Designing a minibinder against glycine cleavage system H protein

A tyrosine on a surface strand, with a valine beside it and acidic side chains nearby, is the landmark of this site on the glycine cleavage system H protein from rosids. Every structure and binding outcome here is computed rather than measured.

Target sequence: MMWASRAASCLRISVFHRGFSTVLKDLKYADSHEWVKVNGKAATIGITDHAQDHLGDVVYVELPEVGAAVKQGDSFGAVESVKATSDVNSPVSGKVVEVNEKLSNTPALVNSSPYEDGWIIKVEMNDSGELKNLMDSEVYSKFCEEEDSKH

Starting 90-residue binder: ESIELVIIRIDENGNIIERNIFRADEEEARRFRSYDERMDYIRDIVREKFPDYFDEIDERLEEARRRGLRKFRYRFYRGGELIFVHFRIR

In silico complex, binder last:
């Protein structure tokens, strides 16, 4: 049974219960909380369920231009929420070939559908060897647990 | 070069009061001859549509202009509201 997201309203007594986020097995993950789904040279990129949950309600997504170059680890855009602004870093290097224009008018898709309708960019990778620098789902799940325990 | 201005008002409970996006696409923006004209267009929208916040936003727009910024994000509080301001010239 999945739990509901916890906010600051879960005071010191109830902090024993950590939130659960969905981590998909077929993706690769960056330690800045981006996911990538690879299909050949193509990479679809978004932020994880863990990231959107910690950000809260997303009100604006900064999208790059199609044709822009991105580099592994470098910021290509940002997600702005009621709580914070977070840069979105590319998990891979390449050229942006598509952006999710729906996010211009419906940024909440990042919250409601982080792995499906809430994707942000698609990149044509120029170095698929970079994928070895990313975490698989099991490693990423542990990473999130460790990061959250520093709470 | 297209222009985008986003202004979002959020109440004290964290609820979005309104989300405003103003755009001039590349064709519409061709009438602007300079960066300063594009910044003037952004300022004029803020003055006309958001007069209660204009003093604060204009101060930041002038800072962005002095630095030649083509992208800018800023948030501030006014009257119990949280205001997000973002512009981009691309």
């Amino acid at each position: 049974m999945m739990w509901a997201s916890r906010a600051a309203s879960c005071l010191r007594i109830s902090v024993f219960h950590r939130g659960f986020s969905t981590v998909l097995k077929d993706l690769k993950y960056a330690d800045s909380h981006e996911w990538v789904k690879v299909n050949g040279k193509a990479a679809t990129i978004g932020i994880t369920d863990h990231a959107q949950d910690h950000l809260g309600d997303v009100v604006y997504v900064e999208l790059p231009e199609v044709g822009a170059a991105v580099k592994q680890g470098d910021s290509f855009g940002a997600v702005e929420s009621v709580k914070a602004t977070s840069d979105v870093n590319s998990p891979v290097s390449g050229k942006v070939v598509e952006v999710n224009e729906k996010l211009s008018n419906t940024p909440a898709l990042v919250n409601s559908s982080p792995y499906e309708d809430g994707w942000i960019i698609k990149v044509e990778m120029n170095d698929s060897g970079e994928l070895k620098n990313l975490m698989d789902s099991e490693v990423y799940s542990k990473f999130c647990e460790e990061e959250d325990s520093k709470h | 070069e297209s222009i985008e201005l986003v202004i979002i008002r959020i109440d004290e409970n964290g609820n979005i009061i309104e989300r405003n996006i103003f755009r001039a696409d590349e064709e519409e923006a061709r009438r602007f001859r300079s960066y300063d004209e594009r910044m003037d267009y952004i300022r004029d929208i803020v003055r006309e549509k958001f007069p209660d916040y204009f003093d604060e936003i204009d101060e930041r727009l002038e800072e962005a202009r002095r630095r030649g910024l083509r992208k800018f994000r800023y948030r501030f509080y006014r009257g119990g509201e949280l205001i997000f301001v973002h512009f981009r010239i691309r």

That tyrosine is the target's Tyr60, and the binder meets it with Glu4, Val6 and His86 of a four-stranded sheet. Other hydrophobic binder residues cover target Val59 and Val82, while the binder's Lys71 and Arg73 pair with target Glu62. Each round makes substitutions in the incumbent, the best design so far, and is judged against it.

Round 1 makes S2A, F84I and R88Y. On the binder's fourth strand, Phe84 rests against target Val82 and Arg88 hydrogen-bonds to the backbone of target Leu63; Ser2, in a loop, has no lasting contact. The outcome is a predicted gain in binding, and the variant becomes the incumbent. Ile84 lies against target Glu80, while Ala2 and Tyr88 find no steady partner. The binder's Ile8 and Ile10 gain contact with target Tyr60 and Val59 respectively, so the sheet may seat better, though no single substitution can be credited.

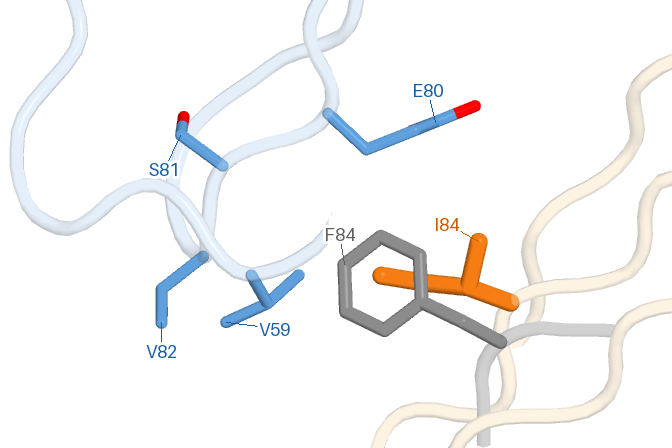
F84I near target Val59, Glu80 and Val82, with the old side chain gray, the new one orange and target residues blue. The close-ups each come from a single predicted structure, whose polar contacts are dashed; some don't hold up in repeat predictions, and the text doesn't count them.

Round 2 makes I10V and R19F. Ile10, on the binder's first strand, spans target Val59 and Val82; Arg19, on its second, hydrogen-bonds to the backbone of target Val59 and Ser104. These substitutions weaken predicted binding, and the incumbent stays. The variant cannot be placed reliably on the target. Valine has a shorter reach and phenylalanine's side chain cannot donate hydrogen bonds, so either could be responsible.

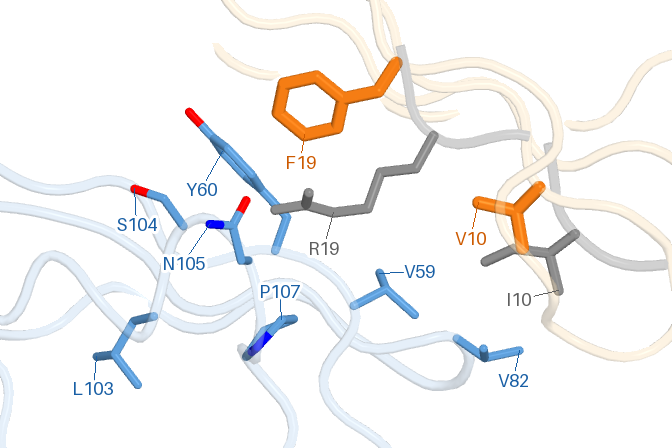
R19F and I10V with target Val59, Val82, Ser104 and Pro107.

Round 3 makes I10W and I16M. The binder's Ile10 covers both target valines, and its loop residue Ile16 also touches Val59. Against the incumbent, the variant is predicted to be far weaker and is dropped. No dependable pose emerges. Tryptophan may be too bulky here, or flexible methionine may fit less well than branched isoleucine.

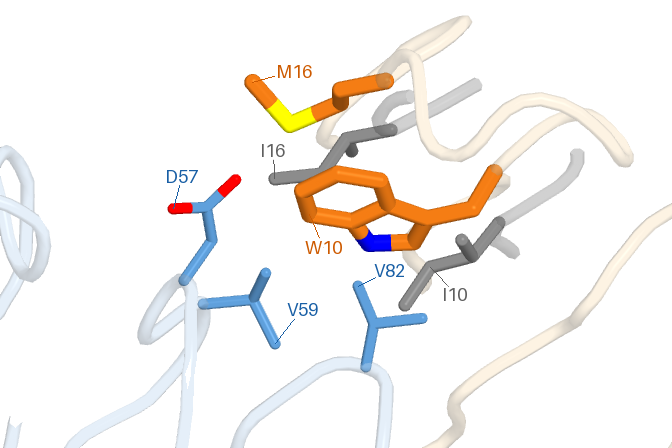
I10W and I16M with target Asp57, Val59 and Val82.

Round 4 makes V6M, I10V and G14R. On the binder's first strand, Val6 leans on target Tyr60 and Ile10 on the valines; its loop residue Gly14 grazes target Val82. With these substitutions, the modelled complex weakens greatly, and none is kept. The new contacts are uncertain. I10V now features in two losses, but crowding by methionine or the loss of a flexible glycine could also explain this one.

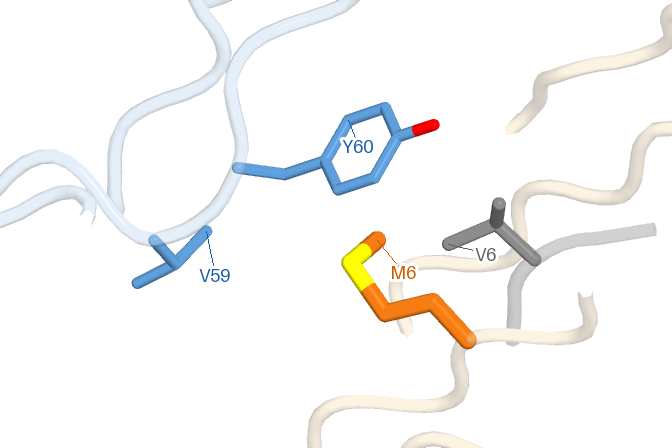
V6M with target Val59 and Tyr60.

Round 5 makes M39I in the binder's second helix and D52E in a loop, where neither residue steadily touches the target. The outcome is no real change in predicted binding, and the incumbent stands. The new residues also lack steady contacts, which probably explains why these conservative substitutions matter little.

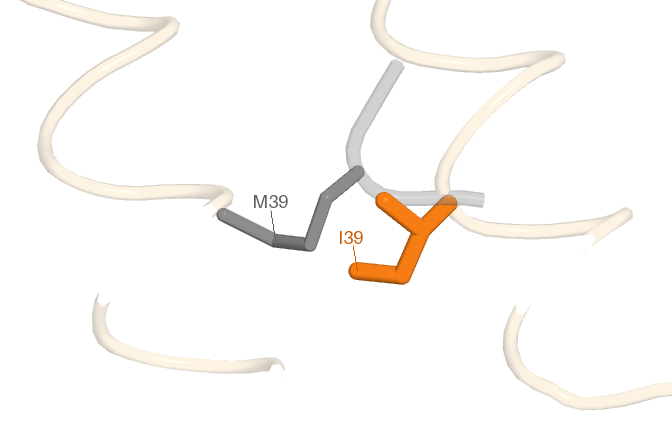
M39I, with no target residue close enough to draw.

Round 6 makes E1S and E4R. The binder's terminal Glu1 has a backbone hydrogen bond with target Glu65, and its first-strand Glu4 hydrogen-bonds to target Tyr60. The pair strengthens predicted binding and is carried forward. Ser1 only brushes Glu65, while Arg4 forms a salt bridge with it. Removing negative charges and adding a positive one plausibly suits this acidic edge of the site.

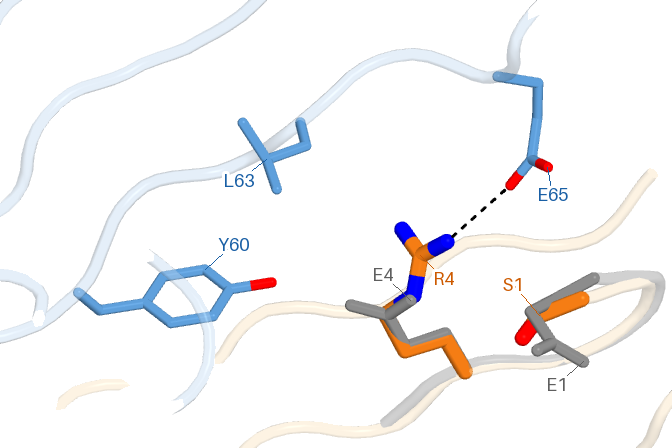
E4R and E1S with target Tyr60, Leu63 and Glu65, the old binder laid onto the new pose.

Round 7 makes G68R, I84F and H86F. The binder's loop residue Gly68 has no steady partner. Its Ile84 and fourth-strand His86 both touch target Glu80; the histidine also hydrogen-bonds to it and leans on target Tyr60. Compared with the incumbent, predicted binding is far weaker, so the set is discarded. Arg68 stays unengaged. Both phenylalanines touch Tyr60, Phe84 also meeting Glu80 and Phe86 target Glu62, but the binder's Ile10 and Leu82 leave target Val82. Losing histidine's hydrogen bond may be costly, and the rings may shift the sheet.

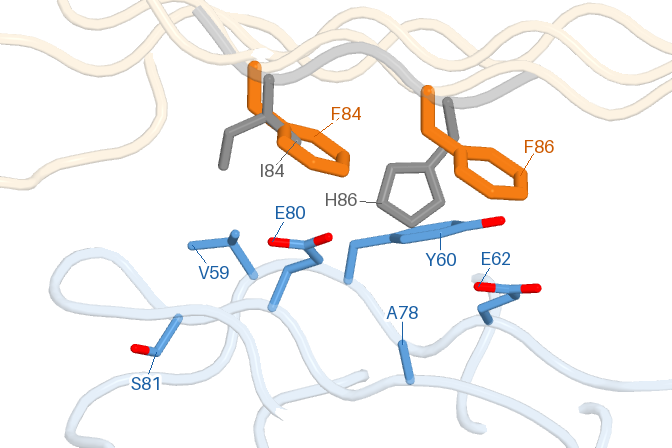
H86F and I84F with target Val59, Tyr60, Glu62 and Glu80.

Round 8 makes R73W and H86Y. Arg73, on the binder's third strand, forms salt bridges with target Glu62 and Asp87 and touches target Thr85; His86 sits against Tyr60 and Glu80. Owing to this pair, the complex is expected to weaken greatly, and the incumbent remains. No trustworthy pose results. Large aromatic rings are probably poor replacements for residues that pair with carboxylates.

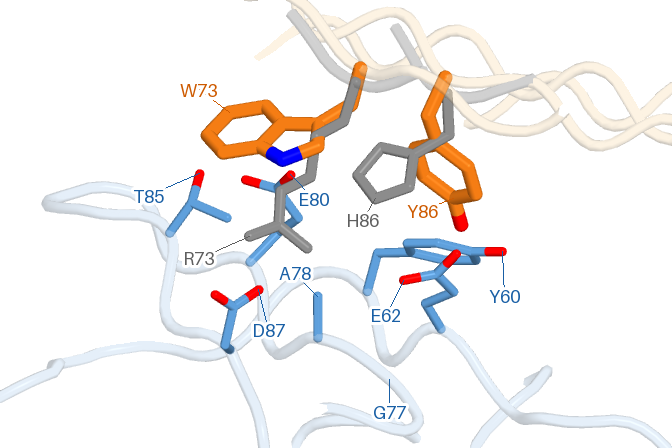
H86Y and R73W laid onto the earlier design's pose, with target Tyr60, Glu62, Glu80 and Asp87.

Round 9 makes R4E and I84L. The binder's Arg4 pairs with target Glu65, and its Ile84 rests on target Glu80. The outcome is a predicted loss of binding, so neither is kept. Glu4 regains its hydrogen bond to target Tyr60 in place of the salt bridge, and Leu84 merely skims target Val59 and Glu80. The binder also loses contacts with target Thr85 and Val82. Charge repulsion and looser packing may both contribute.

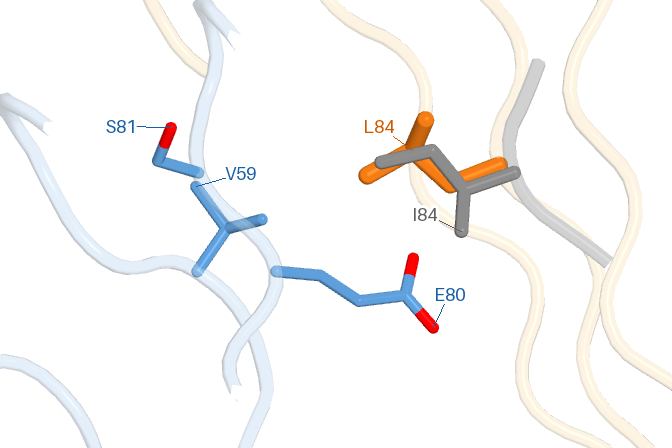
I84L with target Val59, Glu80 and Ser81.

Round 10 makes R4H and R19Q, replacing the binder arginines that hold target Glu65 and the backbone of target Val59 and Ser104. The substitutions weaken computed binding and are set aside. His4 has no stable contact, Gln19 only grazes Val59 and Ser104, and the binder's Ile10 leaves target Val82. Both replacements are polar, which suggests that arginine's reach or charge matters at one position or both.

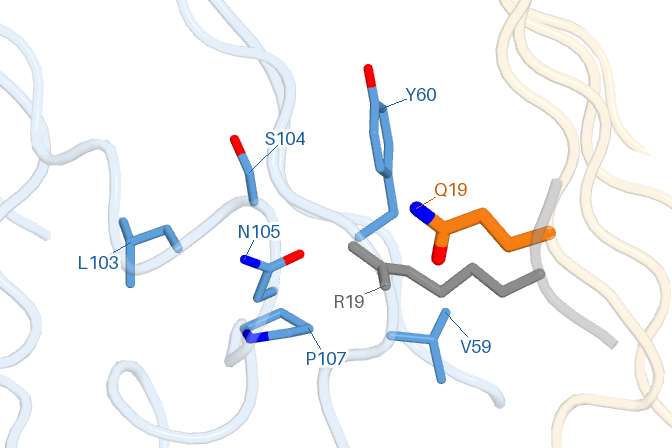
R19Q with target Val59, Ser104, Asn105 and Pro107.

Round 11 makes R19F and R75L. The binder's Arg19 bonds to the target backbone as before. Its third-strand Arg75 forms a salt bridge with target Glu80 and hydrogen-bonds to the target's Thr85 and the backbone of Ser81, Val82 and Ala84. Next to the incumbent, the variant is predicted to be far weaker and is dropped. Its placement is uncertain, probably because nonpolar side chains cannot sustain these polar networks.

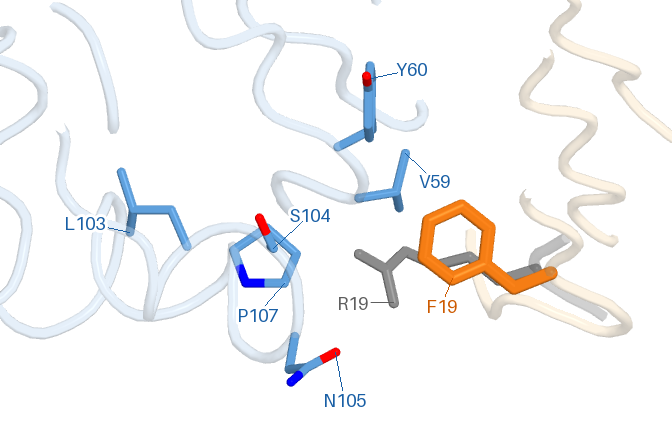
R19F laid onto the earlier design's pose, with target Val59, Ser104 and Pro107.

Round 12 makes V6A and R23K. The binder's Val6 touches target Tyr60, while its second-strand Arg23 has no steady contact. With this pair, the modelled complex strengthens, giving a new incumbent. Ala6 still meets Tyr60, Lys23 just reaches target Glu101 and Ser104, and the binder's Arg4 gains a hydrogen bond to the backbone of target Leu63. A smaller residue may leave the tyrosine more room, consistent with the earlier methionine result, though neither substitution at position 6 is tested alone.

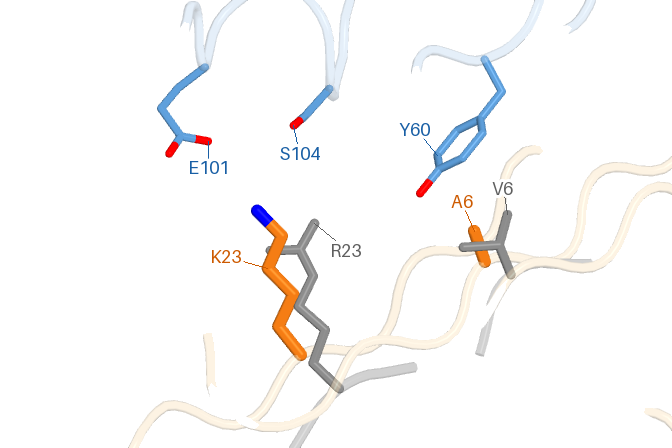
V6A and R23K with target Tyr60, Glu101 and Ser104.

Round 13 makes I16V and Y88H. The binder's Ile16 touches target Val59, and its Tyr88 by now lies against target Glu65. The outcome is essentially unchanged predicted binding, so the incumbent is retained. Val16 keeps the Val59 contact, His88 has no steady partner, and the binder's Arg19 loses a hydrogen bond to the backbone of target Asn105. The effects may be small or may cancel.

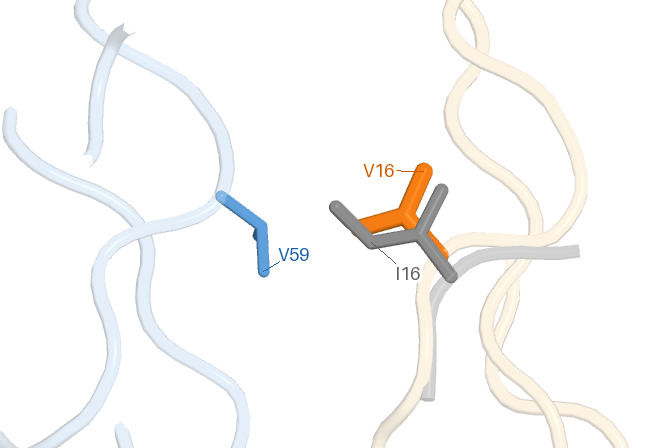
I16V with target Val59.

Round 14 makes K23E and R75E. The binder's Lys23 lightly touches target Glu101 and Ser104, and its Arg75 grips the target stretch from Glu80 to Thr85. These charge reversals greatly weaken predicted binding and are discarded. No reliable pose is found. Each new glutamate would face a target glutamate, so repulsion is a likely cause, along with the loss of arginine's hydrogen bonds.

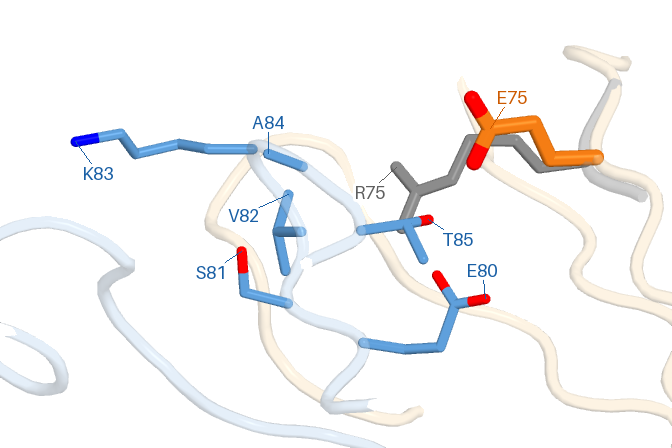
R75E laid onto the earlier design's pose, with target Glu80 through Thr85.

Round 15 makes S1G, I21V and I84F. The binder's Ser1 now has a backbone hydrogen bond with target Glu65, its second-strand Ile21 grazes target Tyr60 and Ser104, and its Ile84 touches target Glu80. Relative to the incumbent, predicted binding is far weaker, and nothing is kept. The new contacts cannot be assigned with confidence. I84F also appears in round 7's large loss, making its bulk a suspect without isolating it.

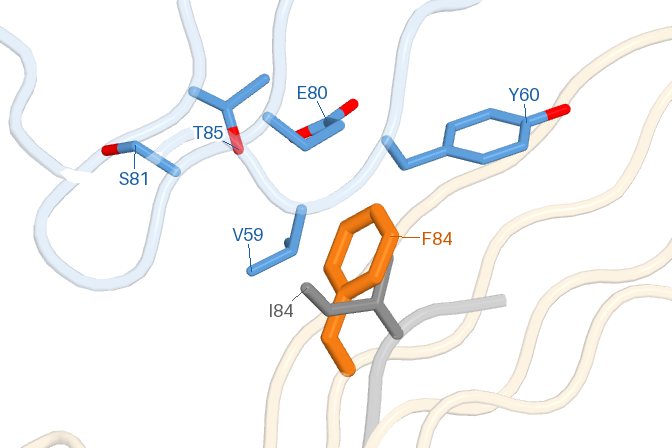
I84F with target Val59, Tyr60, Glu80 and Thr85.

Round 16 makes I16V and F32I, both in binder loops. Ile16 touches target Val59, and Phe32 has no lasting contact. Owing to the pair, the complex is predicted to strengthen, and both are kept. Val16 stays on Val59 and Ile32 remains unengaged. The binder's His86 gains a hydrogen bond to target Glu62, while its Ser1 and Arg4 lose their bonds with target Glu65. These contacts do not clearly explain the gain.

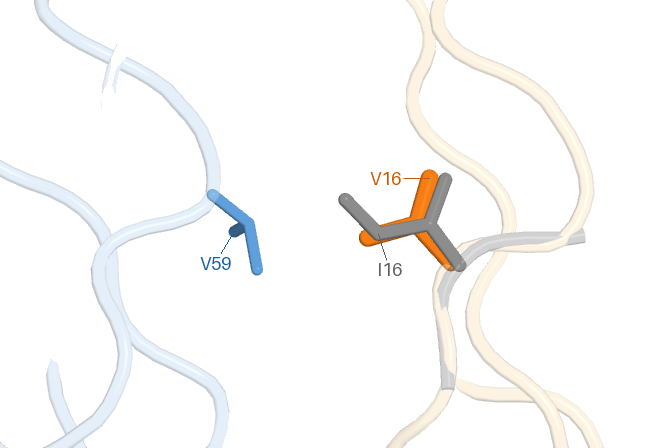
I16V beside target Val59.

The round 16 design is the best overall, predicted to bind far better than the start. It carries E1S, S2A, E4R, V6A, I16V, R23K, F32I, F84I and R88Y, and its interface is modelled with confidence.

Final sequence: SAIRLAIIRIDENGNVIERNIFKADEEEARRIRSYDERMDYIRDIVREKFPDYFDEIDERLEEARRRGLRKFRYRFYRGGELIIVHFYIR

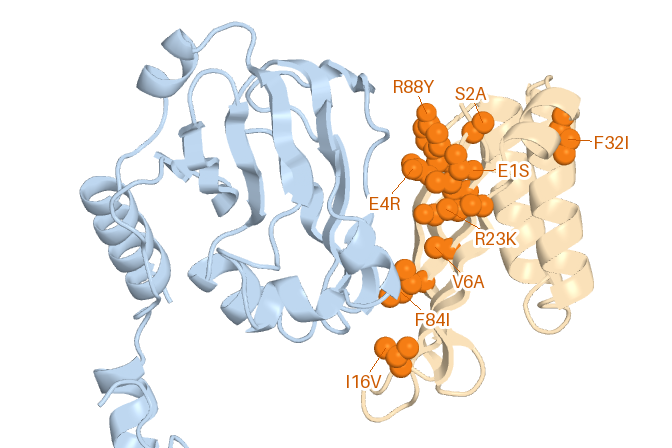
The whole final complex, with the target pale blue, the binder pale orange and side chains that differ from the start as orange spheres.

The predictions favor compact hydrophobic side chains at the center of this site: binder Ala6, Ile8 and Ile21 against target Tyr60, binder Ile10 across target Val59 and Val82, valine or isoleucine at binder position 16, and binder Ile84 against target Glu80. Variants that introduce methionine at 6, valine or tryptophan at 10, or leucine or phenylalanine at 84 fare worse, though always alongside other substitutions.

Around that center, they favor positive charges and hydrogen-bond donors. The binder's Arg75 holds target Glu80 and the adjoining loop, and its Arg19 and Arg4 reach the target backbone at Val59 and Leu63. Its His86 combines packing on Tyr60 with hydrogen bonds to target Glu62 and Glu80. Binder Lys23, Lys71, Arg73 and Arg90 pair with target Glu101, Glu62, Asp87 and Glu65 respectively. For predicted binding, the changes to avoid are acids facing this acidic surface, shorter residues at binder positions 4 and 19, and aromatic or nonpolar replacements at binder positions 19, 73, 75 and 86.